The starting design is a 70-residue minibinder set against a bacterial NAD-dependent protein deacylase, with its third helix making most of the contacts and its first helix lying alongside. Structures and effects on binding alike come from prediction, so they are plausible estimates rather than measurements.

Target sequence: MDSGGRLHPHKIVILSGAGVSAESGLPTFRDADGLWRNHDWRELASPEGWRKHPELVLAFYNERRARAAEAQPNAAHRAIAELESKYDVVVVTQNVDDLHERGGSTQVVHLHGQLAWARGTSPRRLRRRIDAAPIHLGDLCEDGTQLRPDIVWFGEDVPMMDVAARHVSEADKVLVVGTSLSVYPAASLTRYAGATAEKVVCAFEVDDLPWGFRMLRGPATEIVPALVREWLADGVAA

Starting binder: MDLRELFKEMYEAFKRKAKKLGIDLSDSPDSDSFYELFFDDDGGERSSDREIKRILSKMYSEFWILEQLE

A model of the two together, with the target as the first chain:
Amino acid sequence: MDSGGRLHPHKIVILSGAGVSAESGLPTFRDADGLWRNHDWRELASPEGWRKHPELVLAFYNERRARAAEAQPNAAHRAIAELESKYDVVVVTQNVDDLHERGGSTQVVHLHGQLAWARGTSPRRLRRRIDAAPIHLGDLCEDGTQLRPDIVWFGEDVPMMDVAARHVSEADKVLVVGTSLSVYPAASLTRYAGATAEKVVCAFEVDDLPWGFRMLRGPATEIVPALVREWLADGVAA
Amino acid sequence: MDLRELFKEMYEAFKRKAKKLGIDLSDSPDSDSFYELFFDDDGGERSSDREIKRILSKMYSEFWILEQLE
Repeated sequence: MDSGGRLHPHKIVILSGAGVSAESGLPTFRDADGLWRNHDWRELASPEGWRKHPELVLAFYNERRARAAEAQPNAAHRAIAELESKYDVVVVTQNVDDLHERGGSTQVVHLHGQLAWARGTSPRRLRRRIDAAPIHLGDLCEDGTQLRPDIVWFGEDVPMMDVAARHVSEADKVLVVGTSLSVYPAASLTRYAGATAEKVVCAFEVDDLPWGFRMLRGPATEIVPALVREWLADGVAA
Repeated sequence: MDLRELFKEMYEAFKRKAKKLGIDLSDSPDSDSFYELFFDDDGGERSSDREIKRILSKMYSEFWILEQLE
């Protein structure tokens, strides 16, 4: 095989979404505690809602942060991290929890920000790591501005999209897991993959499988470890 | 990738998702303004790739938030 021509390990990009977090017991907004369900998304997840009801917004994200901190990485998170023993692995995630990092992944791109971080509200956007700690009205950034969740809200920029697209364009393998190939950003990011890249989706259902994708049907916690064992065994017989 | 075609695809998908969720887009100046920015096309340069990328960046967050409602 090509034993001497490659100077760098092959690159794998993982595109992960809410489905992987759900398998760790981290539901989206369908919990029946009443706070989210009694409020319109414009109140909880937009800049206008933040201006009008900052204490409500903080309470919502404080609850989500506490729940994320209680969740544990699952077998899919851990298997993805194991790939780093052989490959250059970048996780591009829609998720705002830190389960990939806690599962052992060292290169994680968060498209929509992170619950474990706060930032100031000035244009400087100075960040503070807060892990599971709540943010309260009156908690100030070092520049004197109110701290807010470091989470992307409706209509805000997603600056990491270009970084994500570059990683996908350089990948030798792409795995899409816990999200749909027919929704964004996966629908657009996967188009950056080279024609020769191995492309896999782990899902229960796919409406239209994009050209070049192999589907592995089932839960991420079963499918991903099996795929990882396959990818780690690559070239063993050579 | 053709960024103008990507915008058209995302905008149509966004409209379908908003309709499914019962969200009225007729009052949003951003959605109407975004659509008109890209379809003034007699061969003139209406928007640069950098401007289109900036608009797409905001559309990604809008899509993600609506996705959280499902």

From helix 3, the binder's S57 and S61 hydrogen bond to the backbone of the target loop spanning W153 to V158. Binder W64 reaches target V96 and H112, while I65, L66 and L69 gather around target W41. Near the binder's N terminus, M1, L6, E9 and M10 meet the target stretch from Y184 to Y192. Each variant is compared with the reference, the best design so far.

## Variant 1

L21M+S28V leaves the ranking essentially unchanged, and the starting design remains the reference. Neither position, one in helix 1 and one in a loop, touches the target steadily before or after mutation. A backbone hydrogen bond appears between binder Q68 and target R30, without evident benefit.

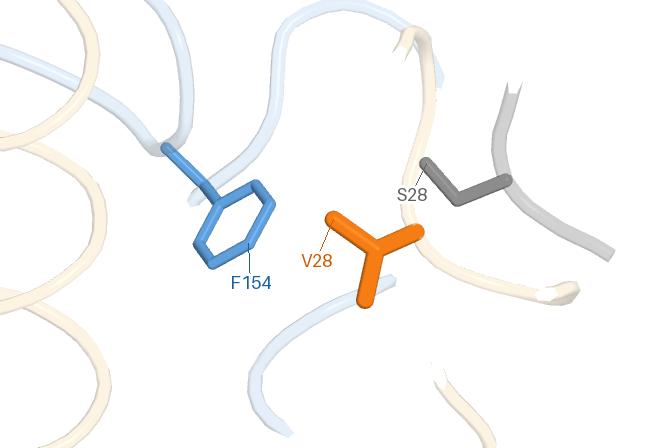
Binder S28V near target F154, with the old side chain gray, the new one orange and the target blue. Throughout, dashed lines are the polar contacts of just the one model drawn; the text goes by what most predictions agree on, which may be fewer bonds.

## Variant 2

L6A+M10Y+S61L ranks far lower. In the reference, L6 and M10 rest on target S188 and Y184, and S61 hydrogen bonds to the backbone of target W153, G155 and E156. The variant cannot be placed reliably. Leucine has no hydroxyl and probably crowds that loop, although the helix 1 mutations may share the blame.

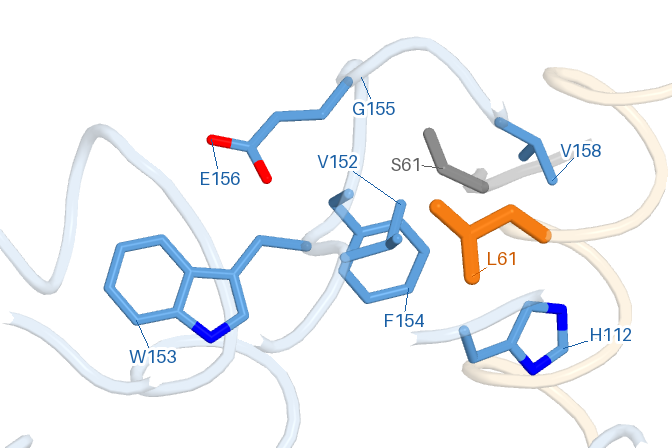
Binder S61L with target H112 and the loop around W153, G155 and E156.

## Variant 3

M1I+E9D+Y60P brings a large predicted loss. Y60 normally lies against target V158, M161, Y184 and P185 and hydrogen bonds to S188. Proline removes the ring and is likely to distort helix 3. The other mutations could disturb M1's packing and E9's salt bridge, both involving target R191, but no dependable arrangement emerges to show this.

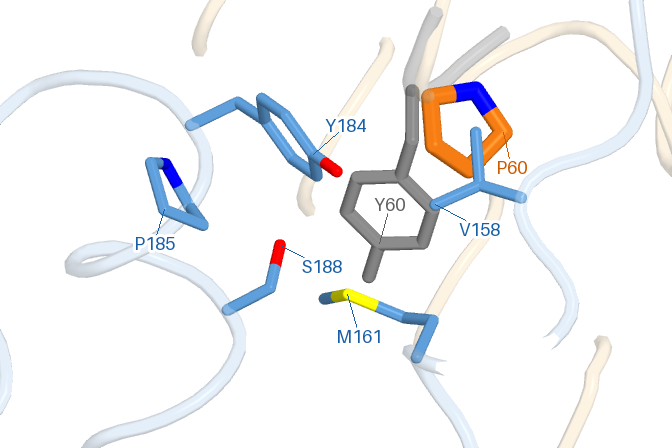
Binder Y60P among target V158, M161, Y184, P185 and S188.

## Variant 4

E9K+S61R is expected to hurt badly, and its placement is uncertain. Lysine puts a positive charge where E9 pairs with target R191, while arginine puts a long side chain where serine fits against the target backbone. Either could account for the loss.

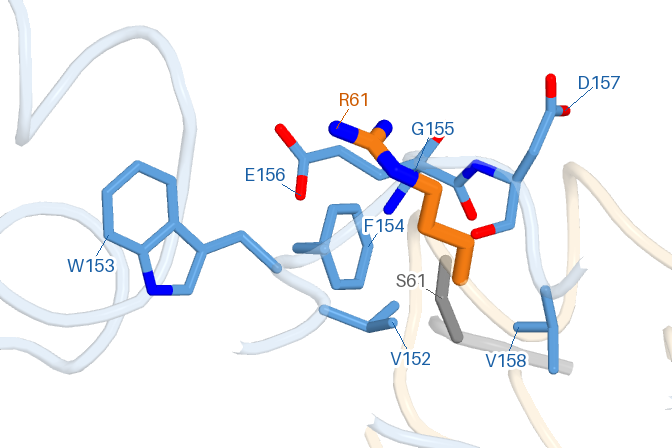
Binder S61R, overlaid on the reference pose, beside the target loop from V152 to V158.

## Variant 5

K58R+W64N+I65V ranks about level with the reference and is not adopted. R58 keeps contact with target G155 but lacks lysine's salt bridge to D157. N64 retains a hydrogen bond to target H112 while giving up V96 and I151, and V65 loses target W153. Elsewhere, binder Y60 leaves target V158 and binder K53 gains a salt bridge to target D162, which may offset some of the losses.

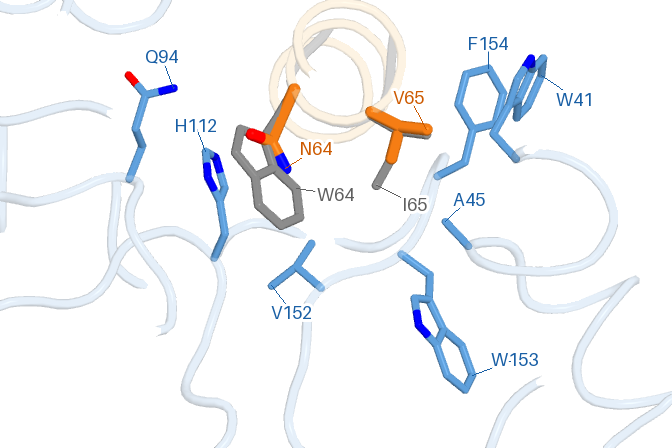
Binder W64N and I65V with target W41, A45, H112, W153 and F154.

## Variant 6

For S57Y+K58N+F63V, the predicted effect is strongly negative. The original residues supply a hydrogen bond to the backbone of target V158, a salt bridge to D157 and packing against Y184, respectively. No convincing complex is found. Added bulk, lost charge and a missing aromatic ring are all possible causes.

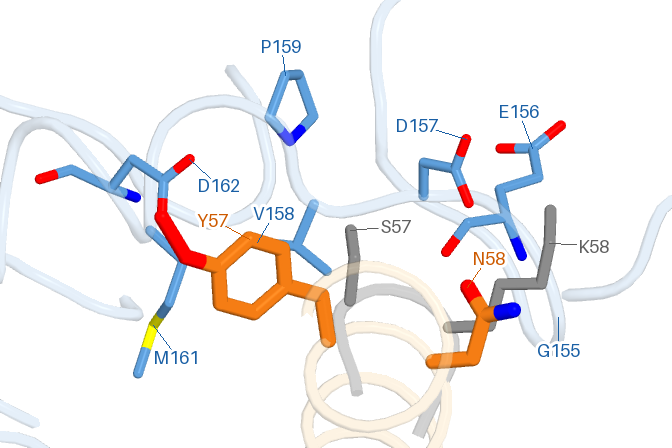
Binder S57Y and K58N near target G155, D157, V158 and M161.

## Variant 7

M10Q+I23V ranks much worse. Polar Q10 loses methionine's contact with target Y184, and the shorter V23 no longer holds target W41. The binder shifts, separating its F14, Y60 and W64 from target F154, P185 and V96, respectively, although Y60 gains packing against target S188. This suggests that hydrophobic contacts outside helix 3 help position it.

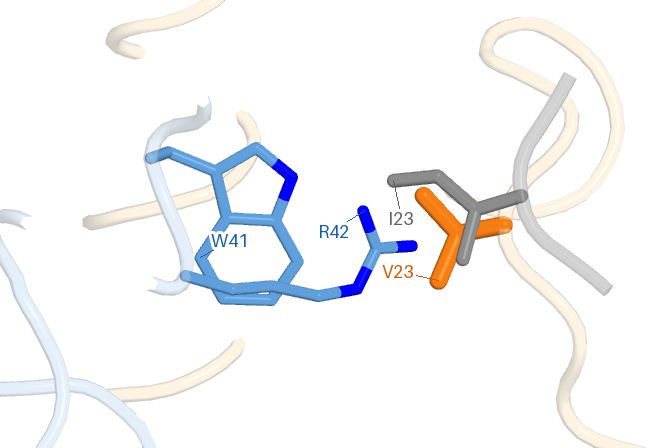
Binder I23V beside target W41 and R42.

## Variant 8

A large predicted loss follows E62P+F63L+L66M. In the reference, E62 lies on target F154 and G155, F63 on target Y184, and L66 on target W41 and F154. The variant has no trustworthy placement. Proline within helix 3 is the natural suspect, since it cannot donate a backbone hydrogen bond, but it is not tested alone.

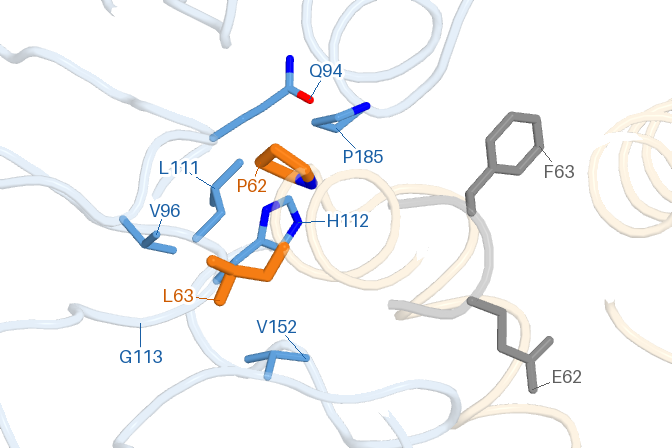
Binder E62P and F63L, overlaid on the reference pose, with target Q94, V96, H112 and P185.

## Variant 9

W64P+I65Q+L66M ranks far below the reference, and how it sits is unresolved. Proline replaces the ring that reaches target V96, H112 and I151, while glutamine brings a polar amide to the nonpolar patch of target W41, A45, W153 and F154. Both helix shape and packing plausibly suffer.

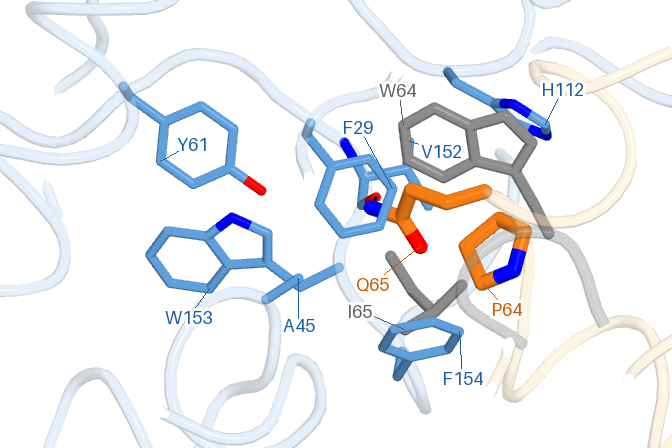
Binder W64P and I65Q with target F29, A45, H112, W153 and F154.

## Variant 10

K58R+E62M+L69A ranks higher and becomes the reference. R58 lies against target G155 and D157, though without the earlier salt bridge. M62 keeps glutamate's contacts with target F154 and G155, and its uncharged side chain may suit that aromatic surface better. A69 touches target W36 as well as W41, and binder E70 gains a backbone hydrogen bond to target R30. All three mutations carry forward, with their separate contributions unknown.

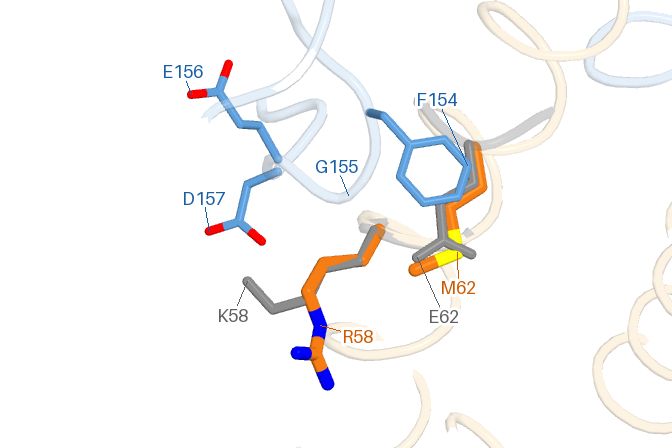
Binder K58R and E62M along target F154, G155, E156 and D157.

## Variant 11

R54K+I65V has a roughly neutral predicted effect, so the reference stands. Either residue at position 54 only grazes target D157. V65 keeps isoleucine's contacts with target W41, A45, W153 and F154, suggesting that a smaller branched hydrophobe suffices. Binder R58 loses its packing against target D157 at no apparent cost.

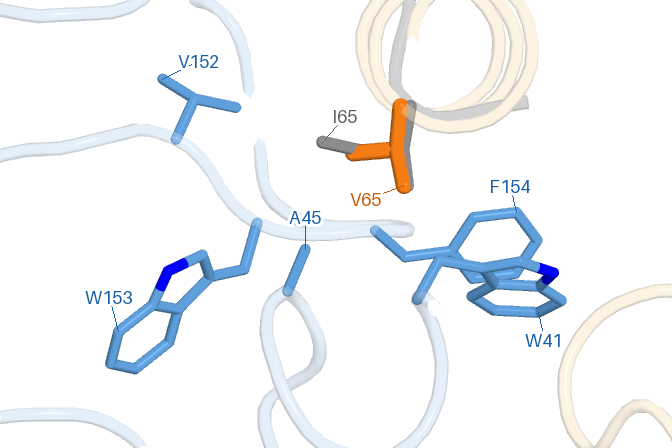
Binder I65V among target W41, A45, V152, W153 and F154.

## Variant 12

R54Q+R58V+Q68D is expected to hurt considerably. It removes two positive charges near target D157 and adds a negative one where Q68 brushes target F29, R30 and W36. Poorer charge matching and valine's weak preference for helices could both matter, but the modelled complex is too uncertain to tell.

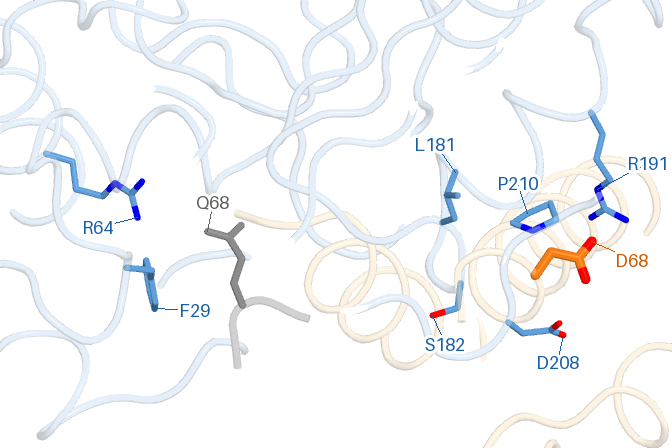
Binder Q68D, overlaid on the reference pose, with target residues including F29, R64, S182 and R191.

## Variant 13

L6Q+W64Q ranks much lower and finds no well-defined seat on the target. Glutamine replaces both the leucine against target S188 and the tryptophan against target V96, H112 and I151. Lost nonpolar surface is a reasonable explanation, yet variant 5 tolerates a polar residue at 64, so L6Q may matter as much or more.

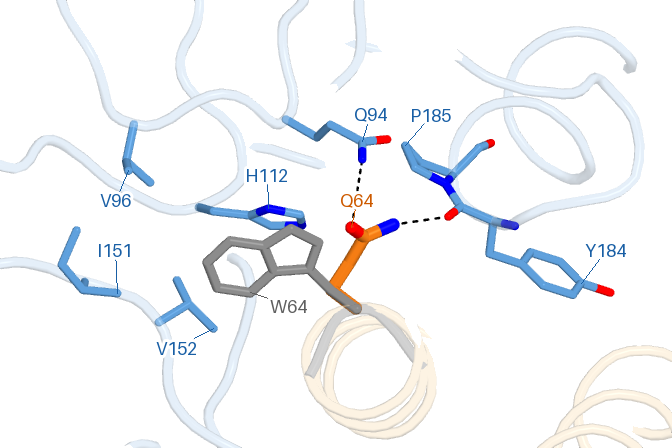
Binder W64Q with target Q94, V96, H112 and I151.

## Variant 14

D27E+S28V gives a predicted gain, and both mutations enter the reference. D27 has no stable target partner, whereas E27, longer by one methylene, forms a salt bridge with target R42. Binder P29 also settles onto target F154. V28 makes no lasting contact and is part of the neutral variant 1, so glutamate's reach is the likelier cause, although valine might help shape the loop.

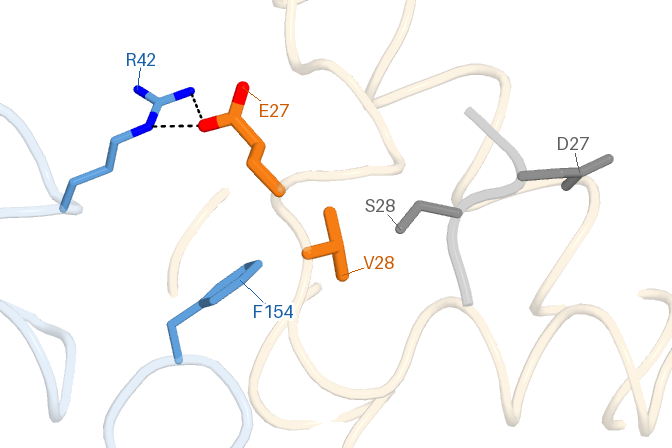
Binder D27E and S28V near target R42 and F154, with the old binder overlaid on the new pose.

## Variant 15

The predicted effect of R54K+W64N+I65V is strongly negative, and the reference is kept. K54 still skims target D157, and V65 retains isoleucine's partners. N64 touches and hydrogen bonds to target H112 but loses V96. Because the other two mutations are neutral in variant 11, suspicion falls on W64N. However, variant 5 tolerates it, so any cost appears to depend on the surrounding sequence, and the contacts do not explain so large a drop.

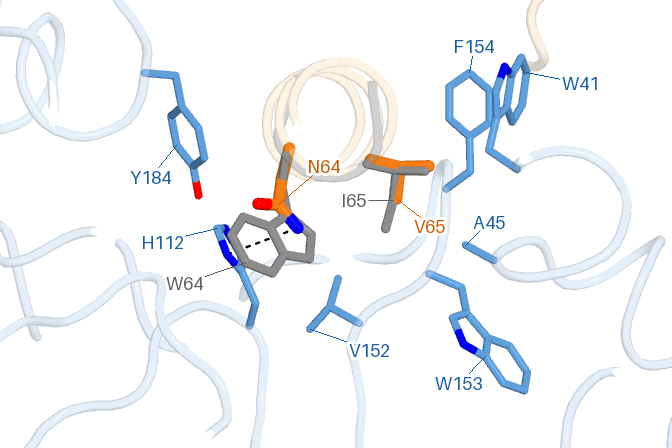
Binder W64N and I65V with target W41, H112, W153, F154 and Y184.

## What the target favors

The best design overall is variant 14, which ranks better than the start and has a confidently predicted interface. It carries D27E+S28V+K58R+E62M+L69A.

Final binder: MDLRELFKEMYEAFKRKAKKLGIDLSEVPDSDSFYELFFDDDGGERSSDREIKRILSRMYSMFWILEQAE

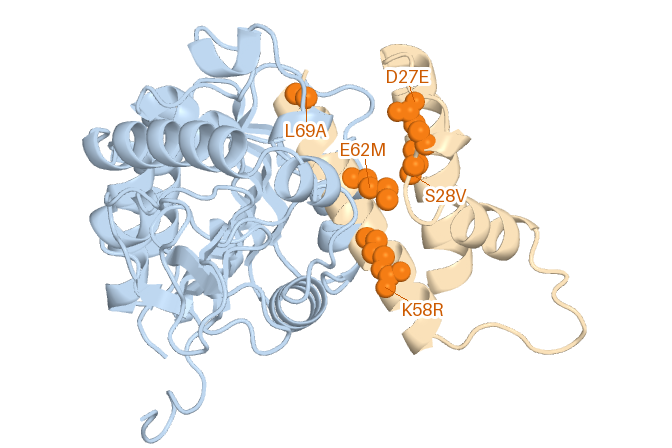
The final complex, with the target pale blue, the binder pale orange and side chains that differ from the start as orange spheres.

The predictions favor an unbroken helix 3 with small hydrogen-bonding side chains at binder positions 57 and 61, facing the backbone of the target's W153 to V158 loop. Aromatic residues at 60 and 63 cover target Y184, and tryptophan is the safest choice at 64, against target V96 and H112. Nonpolar residues at 62, 65 and 66 suit the surface around target W41 and F154, with isoleucine or valine serving at 65 and alanine sufficient at 69.

Around this core, the favored designs keep hydrophobic support at binder positions 6, 10 and 23 and match the target's charges: binder E9 with target R191, binder E27 with target R42, and a positive residue at 58 with target D157. The changes to avoid, all judged from combined mutations, are proline in helix 3, bulk at 57 or 61, polar replacements at 6, 10 or 65, and removal or reversal of the matching charges.